Interviewer: A helix-borne tryptophan, with a second right beside it, marks this site on a DinB-like domain-containing protein from Rhodococcus.

The target sequence is: MPSDTLPLAARTLLKQLHLVWLFTEQHVLPRIDKTAVHWEPSSNCVGVRRVDGRLAADWPDETAEVLPEPTIAWLLWHIEWWWTNTVAVCSGGTAVGPDAYEWSGSTDRIRTLRTEWAALLETADIEKTIVGLMPEPTPLWEVAGWVNFELAKNVSEISQVLTRKANTPG

The starting nanobody is: EVQLVESGGGLVQAGGSLRLFCAASGFTLSNYAIAWLRQAPGKRREWVALINDKGKAWYADSVKDRFTISRDNAKNTVSLQMNSLKPEDTAIYFCARIEGLQMALWGQGTQVTVSS

Co-folded model of the target and the binder:
């Protein structure tokens, strides 16, 4: 539970994170199994595959007329990558590019990231300026609003892939 | 094919100048903010300069007043003019496109070596 002594912005962001995480933990993560994680919703997908001993995420062709659909593995990698970068940058570190981030292969790292992110929001100066995540230097409270939004968006995408798989014969 | 390619690195004497270029292919740079970062041997990668899609620029304290980032939308490039170079500026320099909440689409980097 967020402390009543925290700034209102931090308390609001922590409550938003709690709501997103409740959905994630209760309705999304338990449904992910080995048959779902690499399931392709169509013939035009981006995923994660082992290439030369590394788990490598596909890059979508940004010039394509029809954008590919992500697999659950890709979405999990994507959440890990941007959230690891976010925690690092907000703590005074730097981001790494997508080619430099290898997927953990499970949901455990995302659970750890939730804990680290919550702890950061509970302790950081919510007004401090963050550089490297947004197109401009941006205060942490605004960055955090975008972070919680992106998490909700990506988790909802996973949920839709799971629902689509459940409703597809075969 | 979407990519960023850095160029213009090399060996230079302390006090000298270099101009780095970041060229985009497969997409329009004018729609994006671009950052320059650097990585010295044995150190973490650090940001150096950032330019937004409207041309406003920001700099790390260590390079402020010596480095200038600029964009040339007609050539689809961003450049970093580096003046009054010091040995501690020795590093591999990378450019990156800002996408949503993070730097993405990194080049392979260009080596800058500043000798005393």
């Amino acid at each position: 539970m967020p402390s009543d002594t925290l700034p209102l912005a931090a308390r609001t962001l922590l409550k938003q994170l709690h709501l997103v995480w409740l959905f994630t933990e209760q309705h999304v993560l338990p449904r992910i199994d080995k048959t779902a994680v690499h399931w392709e919703p169509s013939s035009n997908c981006v995923g994660v595959r082992r290439v030369d001993g590394r788990l490598a995420a596909d890059w979508p062709d940004e010039t394509a007329e029809v954008l590919p659909e992500p697999t659950i593995a890709w979405l999990l990698w994507h959440i890990e990558w941007w959230w690891t970068n976010t925690v690092a940058v907000c703590s005074g570190g730097t981001a790494v590019g997508p080619d430099a981030y290898e997927w953990s292969g499970s949901t455990d790292r995302i659970r750890t990231l939730r804990t680290e992110w919550a702890a950061l929001l509970e302790t950081a100066d919510i007004e401090k300026t963050i550089v490297g995540l947004m197109p401009e230097p941006t205060p942490l409270w605004e960055v955090a609003g975008w972070v919680n939004f992106e998490l909700a968006k990506n988790v909802s995408e996973i949920s839709q892939v799971l629902t689509r798989k459940a409703n597809t014969p075969g | 094919e979407v990519q960023l390619v850095e160029s213009g690195g090399g060996l230079v004497q302390a006090g000298g100048s270099l101009r780095l270029f970041c060229a985009a292919s497969g997409f329009t740079l004018s729609n994006y903010a671009i950052a320059w970062l650097r990585q010295a041997p044995g150190k973490r990668r650090e940001w150096v300069a950032l330019i937004n899609d409207k041309g406003k620029a920001w700099y790390a304290d260590s390079v402020k007043d010596r480095f200038t980032i600029s964009r040339d939308n007609a050539k689809n490039t961003v450049s970093l003019q580096m003046n009054s170079l010091k040995p501690e500026d020795t590093a591999i320099y990378f450019c990156a496109r800002i996408e949503g909440l993070q730097m993405a689409l990194w080049g392979q980097g260009t080596q800058v070596t500043v000798s005393s």

How should I read the results?

Designer: All structures and effects on binding here come from a prediction model, not from laboratory measurement. Numbering runs sequentially along each chain, not by an antibody scheme. Each mutant is built on, and compared with, the best design so far.

Interviewer: The binder's framework Trp58 rests against the target's Glu136 and Pro137. Does Trp58→Leu favour binding or disfavour it?

Designer: It is predicted to disfavour it strongly, so tryptophan stays. No reliable pose emerges. Leucine probably cannot replace a broad, flat ring lying against that loop.

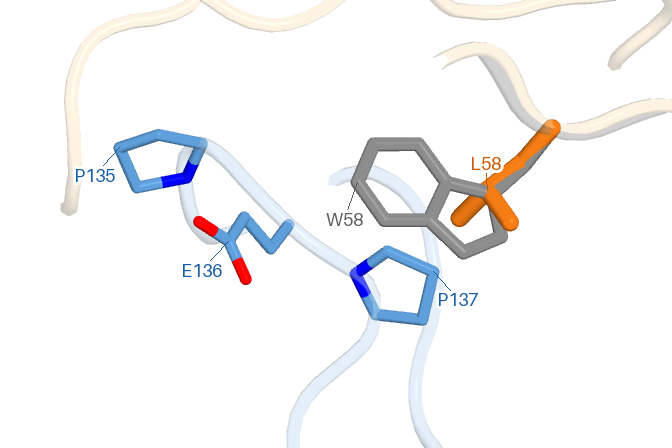
Trp58→Leu laid onto the earlier pose, with the old side chain gray, the new one orange, and target Pro135, Glu136 and Pro137 blue. Each close-up shows one of several predicted models, with close polar atoms joined by dashes; the text follows the consensus of the predictions, so the two can differ.

Interviewer: Tyr32, in the binder's CDR1 loop, has no consistent target contact. Is Tyr32→Ile likely to strengthen binding?

Designer: No, it is predicted to be neutral and is not kept. Isoleucine makes no lasting contact either, which may explain the indifference.

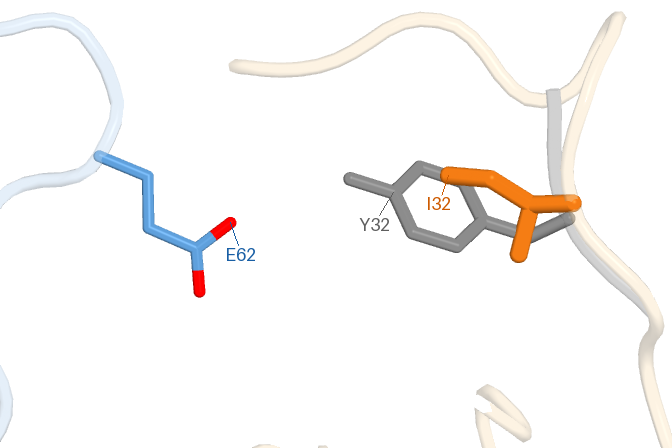
Tyr32→Ile, shown with target Glu62.

Interviewer: In CDR3, Gln102 leans on the target's Trp81. Does Gln102→Ser disrupt the binder's association with the target?

Designer: No, modelled association is about the same, and glutamine stays. Serine only grazes the target's His78, Trp81 and Glu150, suggesting that glutamine's packing contributes little.

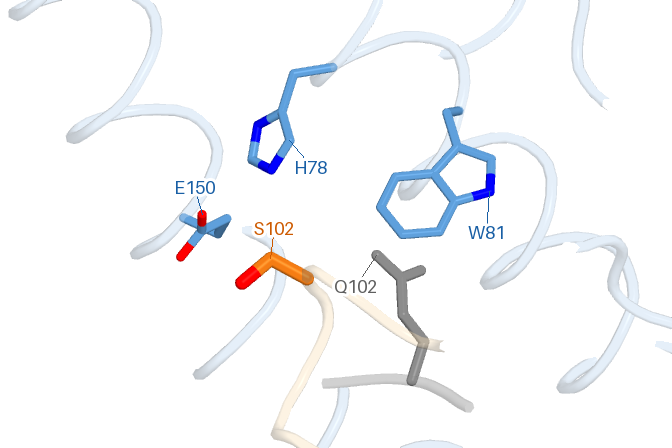
Gln102→Ser, with the old binder laid onto the new pose beside target His78, Trp81 and Glu150.

Interviewer: Does Gln102→Glu, at that same contact with Trp81, favour binding or disfavour it?

Designer: Favours it, by prediction, making this the best design so far. Glutamate still packs against Trp81 and hydrogen-bonds to the target's His78. That bond plausibly outweighs repulsion from the target's nearby Glu150.

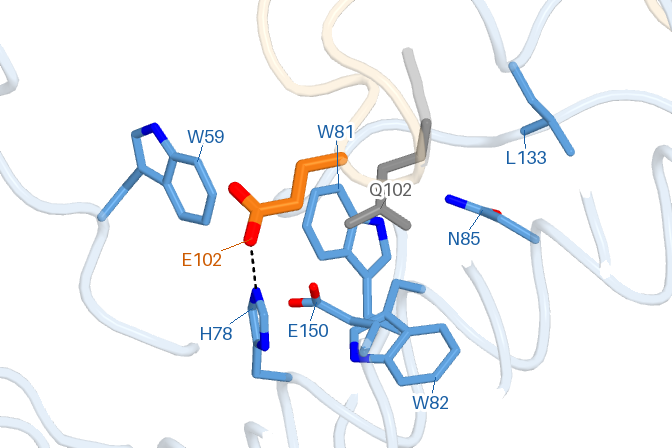
Gln102→Glu among target residues including His78, Trp81 and Glu150.

Interviewer: Ile98 in CDR3 sits against the target's Met134. Is Ile98→Pro likely to strengthen binding?

Designer: No, predicted binding is far weaker, so isoleucine remains. There is no trustworthy pose to inspect, but proline restricts the backbone and removes its amide hydrogen, so it may distort CDR3.

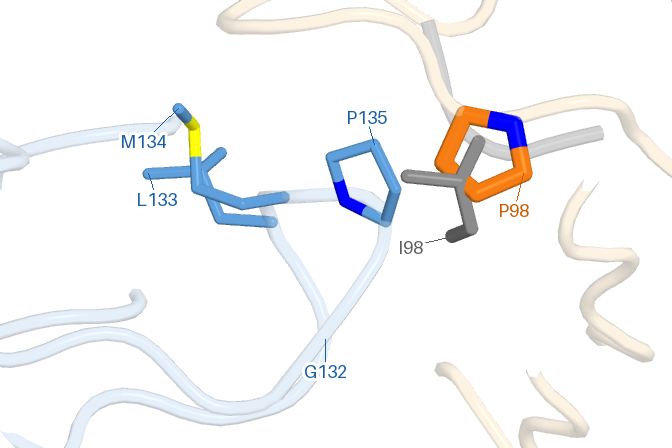
Ile98→Pro beside the target loop from Gly132 to Pro135.

Interviewer: CDR3's Arg97 forms a salt bridge with the target's Glu62. Does Arg97→Asn disrupt association?

Designer: Yes, computed association suffers, and the mutation is dropped. Asparagine holds no steady contact, and the binder's Val2 also leaves Glu62. The new side chain probably lacks the necessary reach and charge.

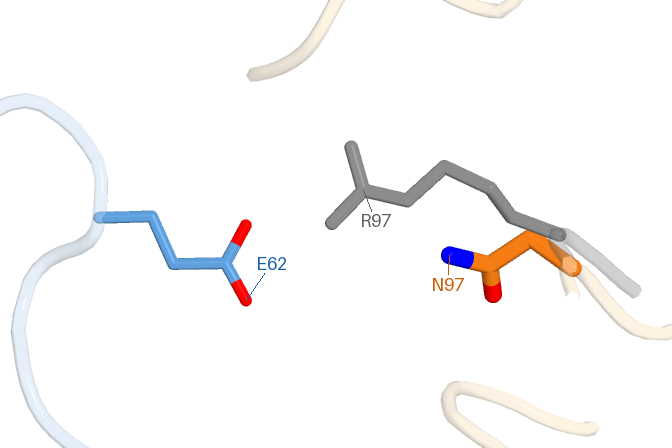
Arg97→Asn, shown with target Glu62.

Interviewer: The binder's Trp58 covers Glu136 and Pro137, while CDR3's Ala104 touches the target's Trp59, Trp81 and Pro98. Does Trp58→Ile + Ala104→Met favour binding or disfavour it?

Designer: The prediction strongly disfavours it, and neither is kept. No dependable pose appears. Losing the ring could suffice, given the leucine result at 58, but methionine's own effect is unknown.

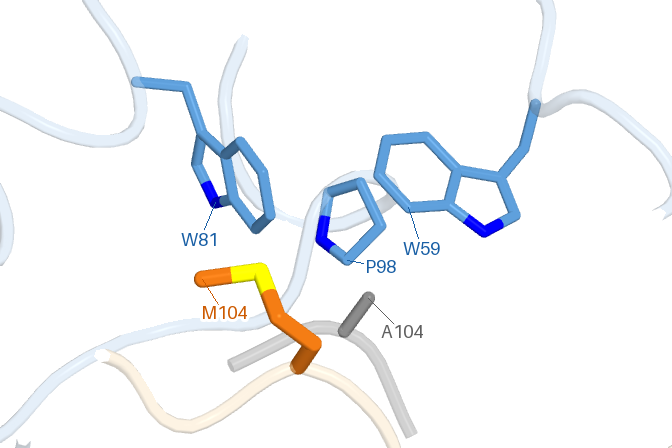
Ala104→Met laid onto the earlier pose, with target Trp59, Trp81 and Pro98.

Interviewer: Leu101 in CDR3 nestles among the target's Trp82, Trp146, Val147 and Glu150. Is Leu101→Phe likely to strengthen binding?

Designer: No, it is modelled as about neutral, so leucine stays. Phenylalanine keeps those neighbours and adds the target's Leu133 and Met134. Leucine apparently fills this largely hydrophobic patch well enough.

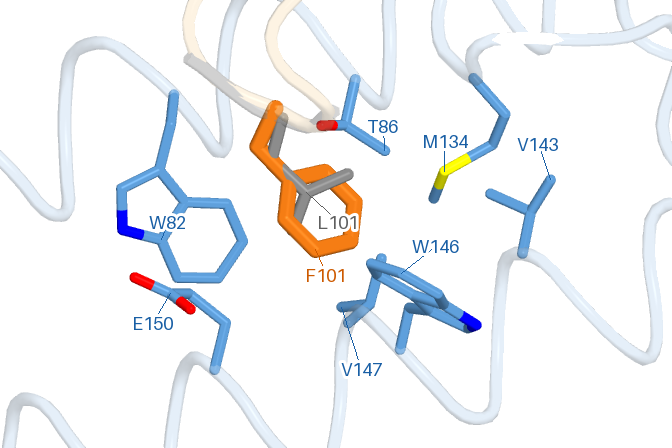
Leu101→Phe among target residues including Trp82, Met134 and Trp146.

Interviewer: Does Leu101→Tyr, in the same patch, disrupt association?

Designer: No, predicted association is essentially unaffected, and leucine again stays. Tyrosine meets the target's Met134, Val143 and Trp146 and hydrogen-bonds to its Glu142. Some packing appears elsewhere, but the binder's Asn52 loses its hydrogen bond to the target's Glu136. Gains and losses may cancel.

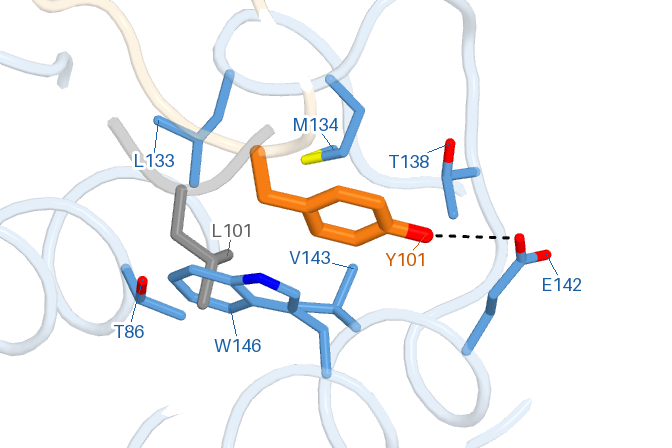
Leu101→Tyr with target residues including Met134, Glu142, Val143 and Trp146.

Interviewer: CDR3's Gly100 just brushes the target's Leu133. Does Gly100→Arg favour binding or disfavour it?

Designer: Favours it in the model, so it joins Glu102 in the best design so far. Arginine lies against the target's Met134 and Trp146, and the binder's Leu101 gains a backbone-to-backbone hydrogen bond with Leu133. The long side chain probably supplies packing and helps settle the loop.

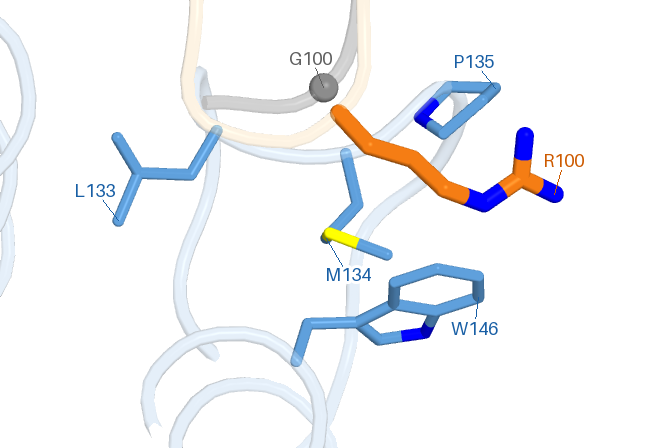
Gly100→Arg with target Leu133, Met134, Pro135 and Trp146.

Interviewer: In CDR3, Arg97 pairs with the target's Glu62, and Glu99 skims its Leu133. Is Arg97→Asp + Glu99→Leu likely to strengthen binding?

Designer: No, it is expected to weaken it, and both are discarded. Neither new residue holds a contact, and the binder's Val2 loses Glu62. The missing salt bridge is a plausible cause, though the two effects cannot be separated.

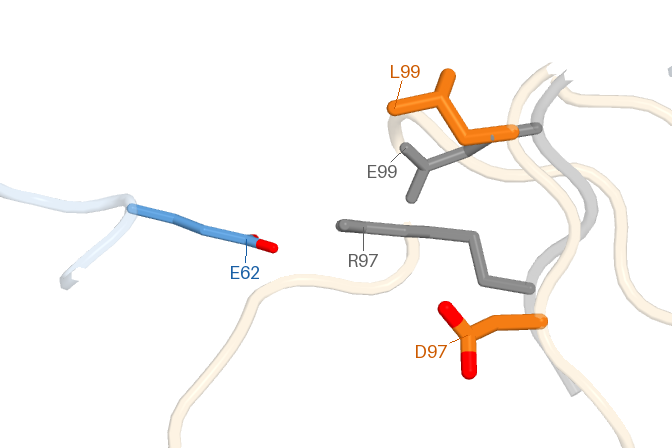
Arg97→Asp + Glu99→Leu, shown with target Glu62.

Interviewer: The binder's Leu101 now has both its hydrophobic patch and that backbone bond. Does Leu101→Val disrupt association?

Designer: Yes, modelled association is weaker, so leucine is retained. Valine preserves the backbone bond and touches the target's Trp146, Val147 and Glu150, but misses Trp82. It seems too short.

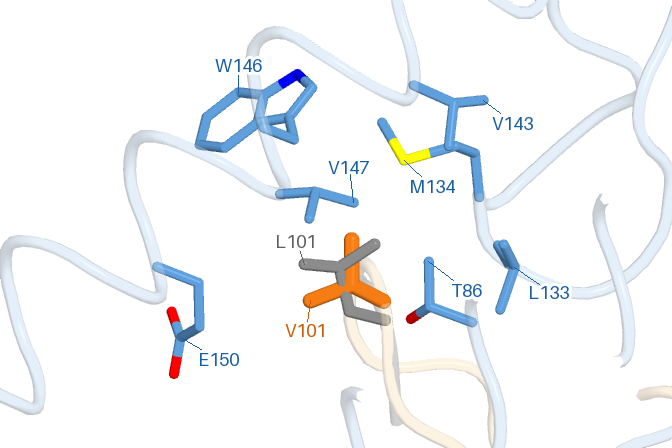
Leu101→Val with target residues including Leu133, Trp146, Val147 and Glu150.

Interviewer: Returning to the binder's salt bridge with Glu62, does Arg97→Trp favour binding or disfavour it?

Designer: Disfavours it, the model predicts, so arginine stays. Tryptophan finds the target's Trp59, but the bridge goes, as does Val2's contact with Glu62. Aromatic packing apparently cannot make up for the charge pair.

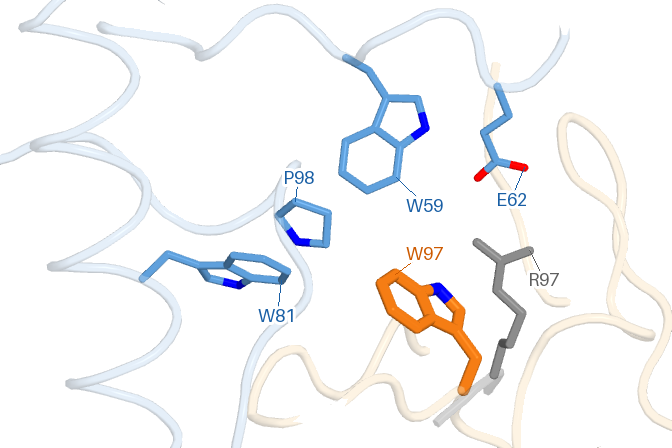
Arg97→Trp with target Trp59, Glu62, Trp81 and Pro98.

Interviewer: The binder's Glu102 bonds to His78 and rests on Trp81, close to the like-charged Glu150. Is Glu102→Tyr likely to strengthen binding?

Designer: No, the prediction is roughly neutral, and glutamate remains. Tyrosine hydrogen-bonds to the target's His78 and Glu150 and packs against Trp81 and Trp82. Glutamate and tyrosine share a His78 bond that glutamine and serine lack, so that may be what counts.

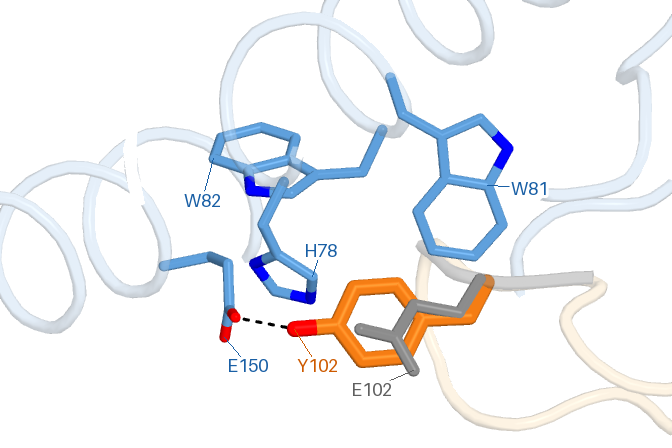
Glu102→Tyr with target His78, Trp81, Trp82 and Glu150.

Interviewer: In CDR1, Gly26 scarcely reaches the target's Thr63, and Phe27 has no stable contact. Does Gly26→Ser + Phe27→Leu disrupt association?

Designer: No, association is predicted to improve, and both enter the best design so far. Serine only grazes Thr63, and leucine the target's Glu62. Elsewhere, the binder's Ile98 gains target Gly132 and Leu133, its Leu105 gains target Val96, and its Ala104 loses target Trp59. The local contacts don't explain the gain. CDR3 may shift indirectly, and neither mutation can be credited alone.

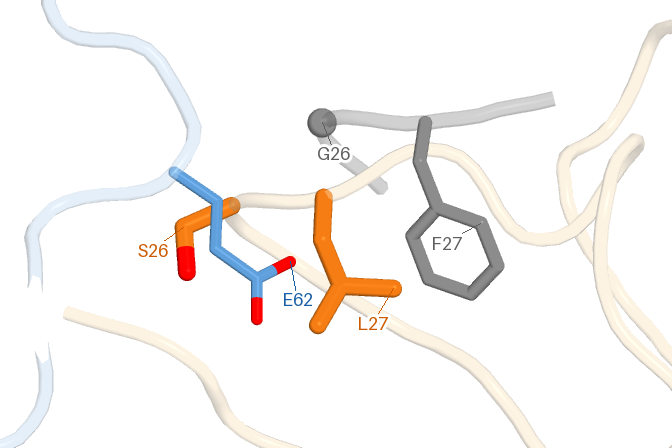
Gly26→Ser + Phe27→Leu, shown with target Glu62.

Interviewer: The binder's Ile98 now spans Gly132, Leu133 and Met134, while Leu101 occupies the patch around Trp146. Does Ile98→Leu + Leu101→Phe favour binding or disfavour it?

Designer: It strongly disfavours predicted binding, so neither is adopted. Leu98 touches only the target's Gly132, while Phe101 keeps leucine's contacts and adds Met134. The binder's Leu105 loses Val96. Phenylalanine alone is neutral in an earlier design, which casts suspicion on Leu98, but the combination could be responsible.

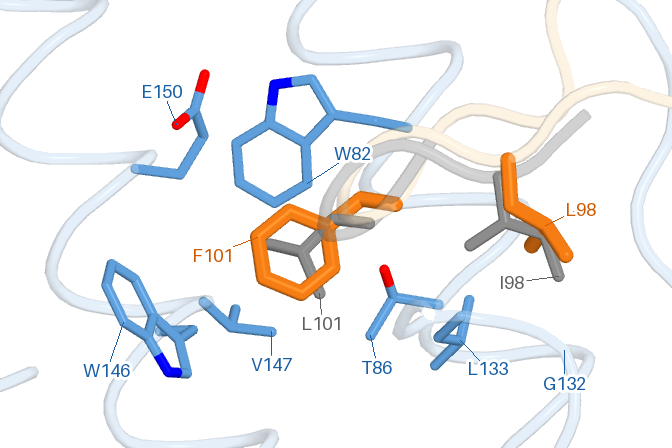
Ile98→Leu + Leu101→Phe with target residues including Trp82, Gly132, Leu133 and Trp146.

Interviewer: Which design comes out best overall?

Designer: The one carrying Gly26→Ser + Phe27→Leu + Gly100→Arg + Gln102→Glu. It is predicted to bind far better than the start, with a confidently modelled interface.

Its sequence is: EVQLVESGGGLVQAGGSLRLFCAASSLTLSNYAIAWLRQAPGKRREWVALINDKGKAWYADSVKDRFTISRDNAKNTVSLQMNSLKPEDTAIYFCARIERLEMALWGQGTQVTVSS

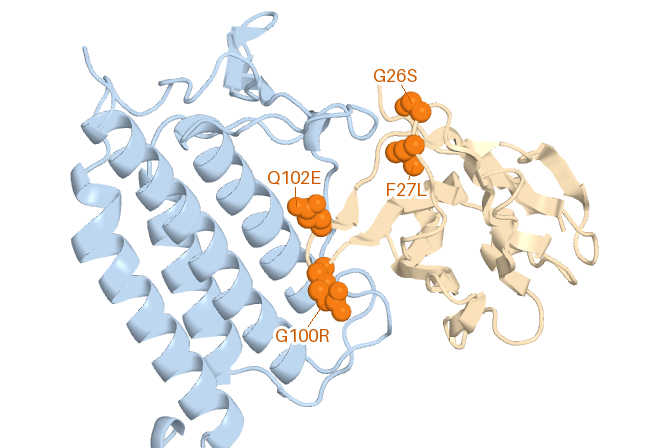
The final complex, with the target pale blue, the binder pale orange, and side chains that differ from the start as orange spheres.

Interviewer: What does this target want from a binder?

Designer: The predictions favour close packing along the target's loop from Val131 to Pro137, with tryptophan at binder position 58, isoleucine at 98 and arginine at 100. At 101 they favour leucine against the target's Trp82 and Trp146, with phenylalanine or tyrosine tolerated singly. They also favour two polar anchors: arginine at 97 for the target's Glu62, and a hydrogen-bonding glutamate or tyrosine at 102 for its His78. The binder's Ser26 and Leu27 are favoured as a pair.

They argue against trading the ring at 58 for a smaller aliphatic side chain, removing the positive charge at 97, shortening 101 to valine, putting proline at 98, or combining leucine at 98 with phenylalanine at 101.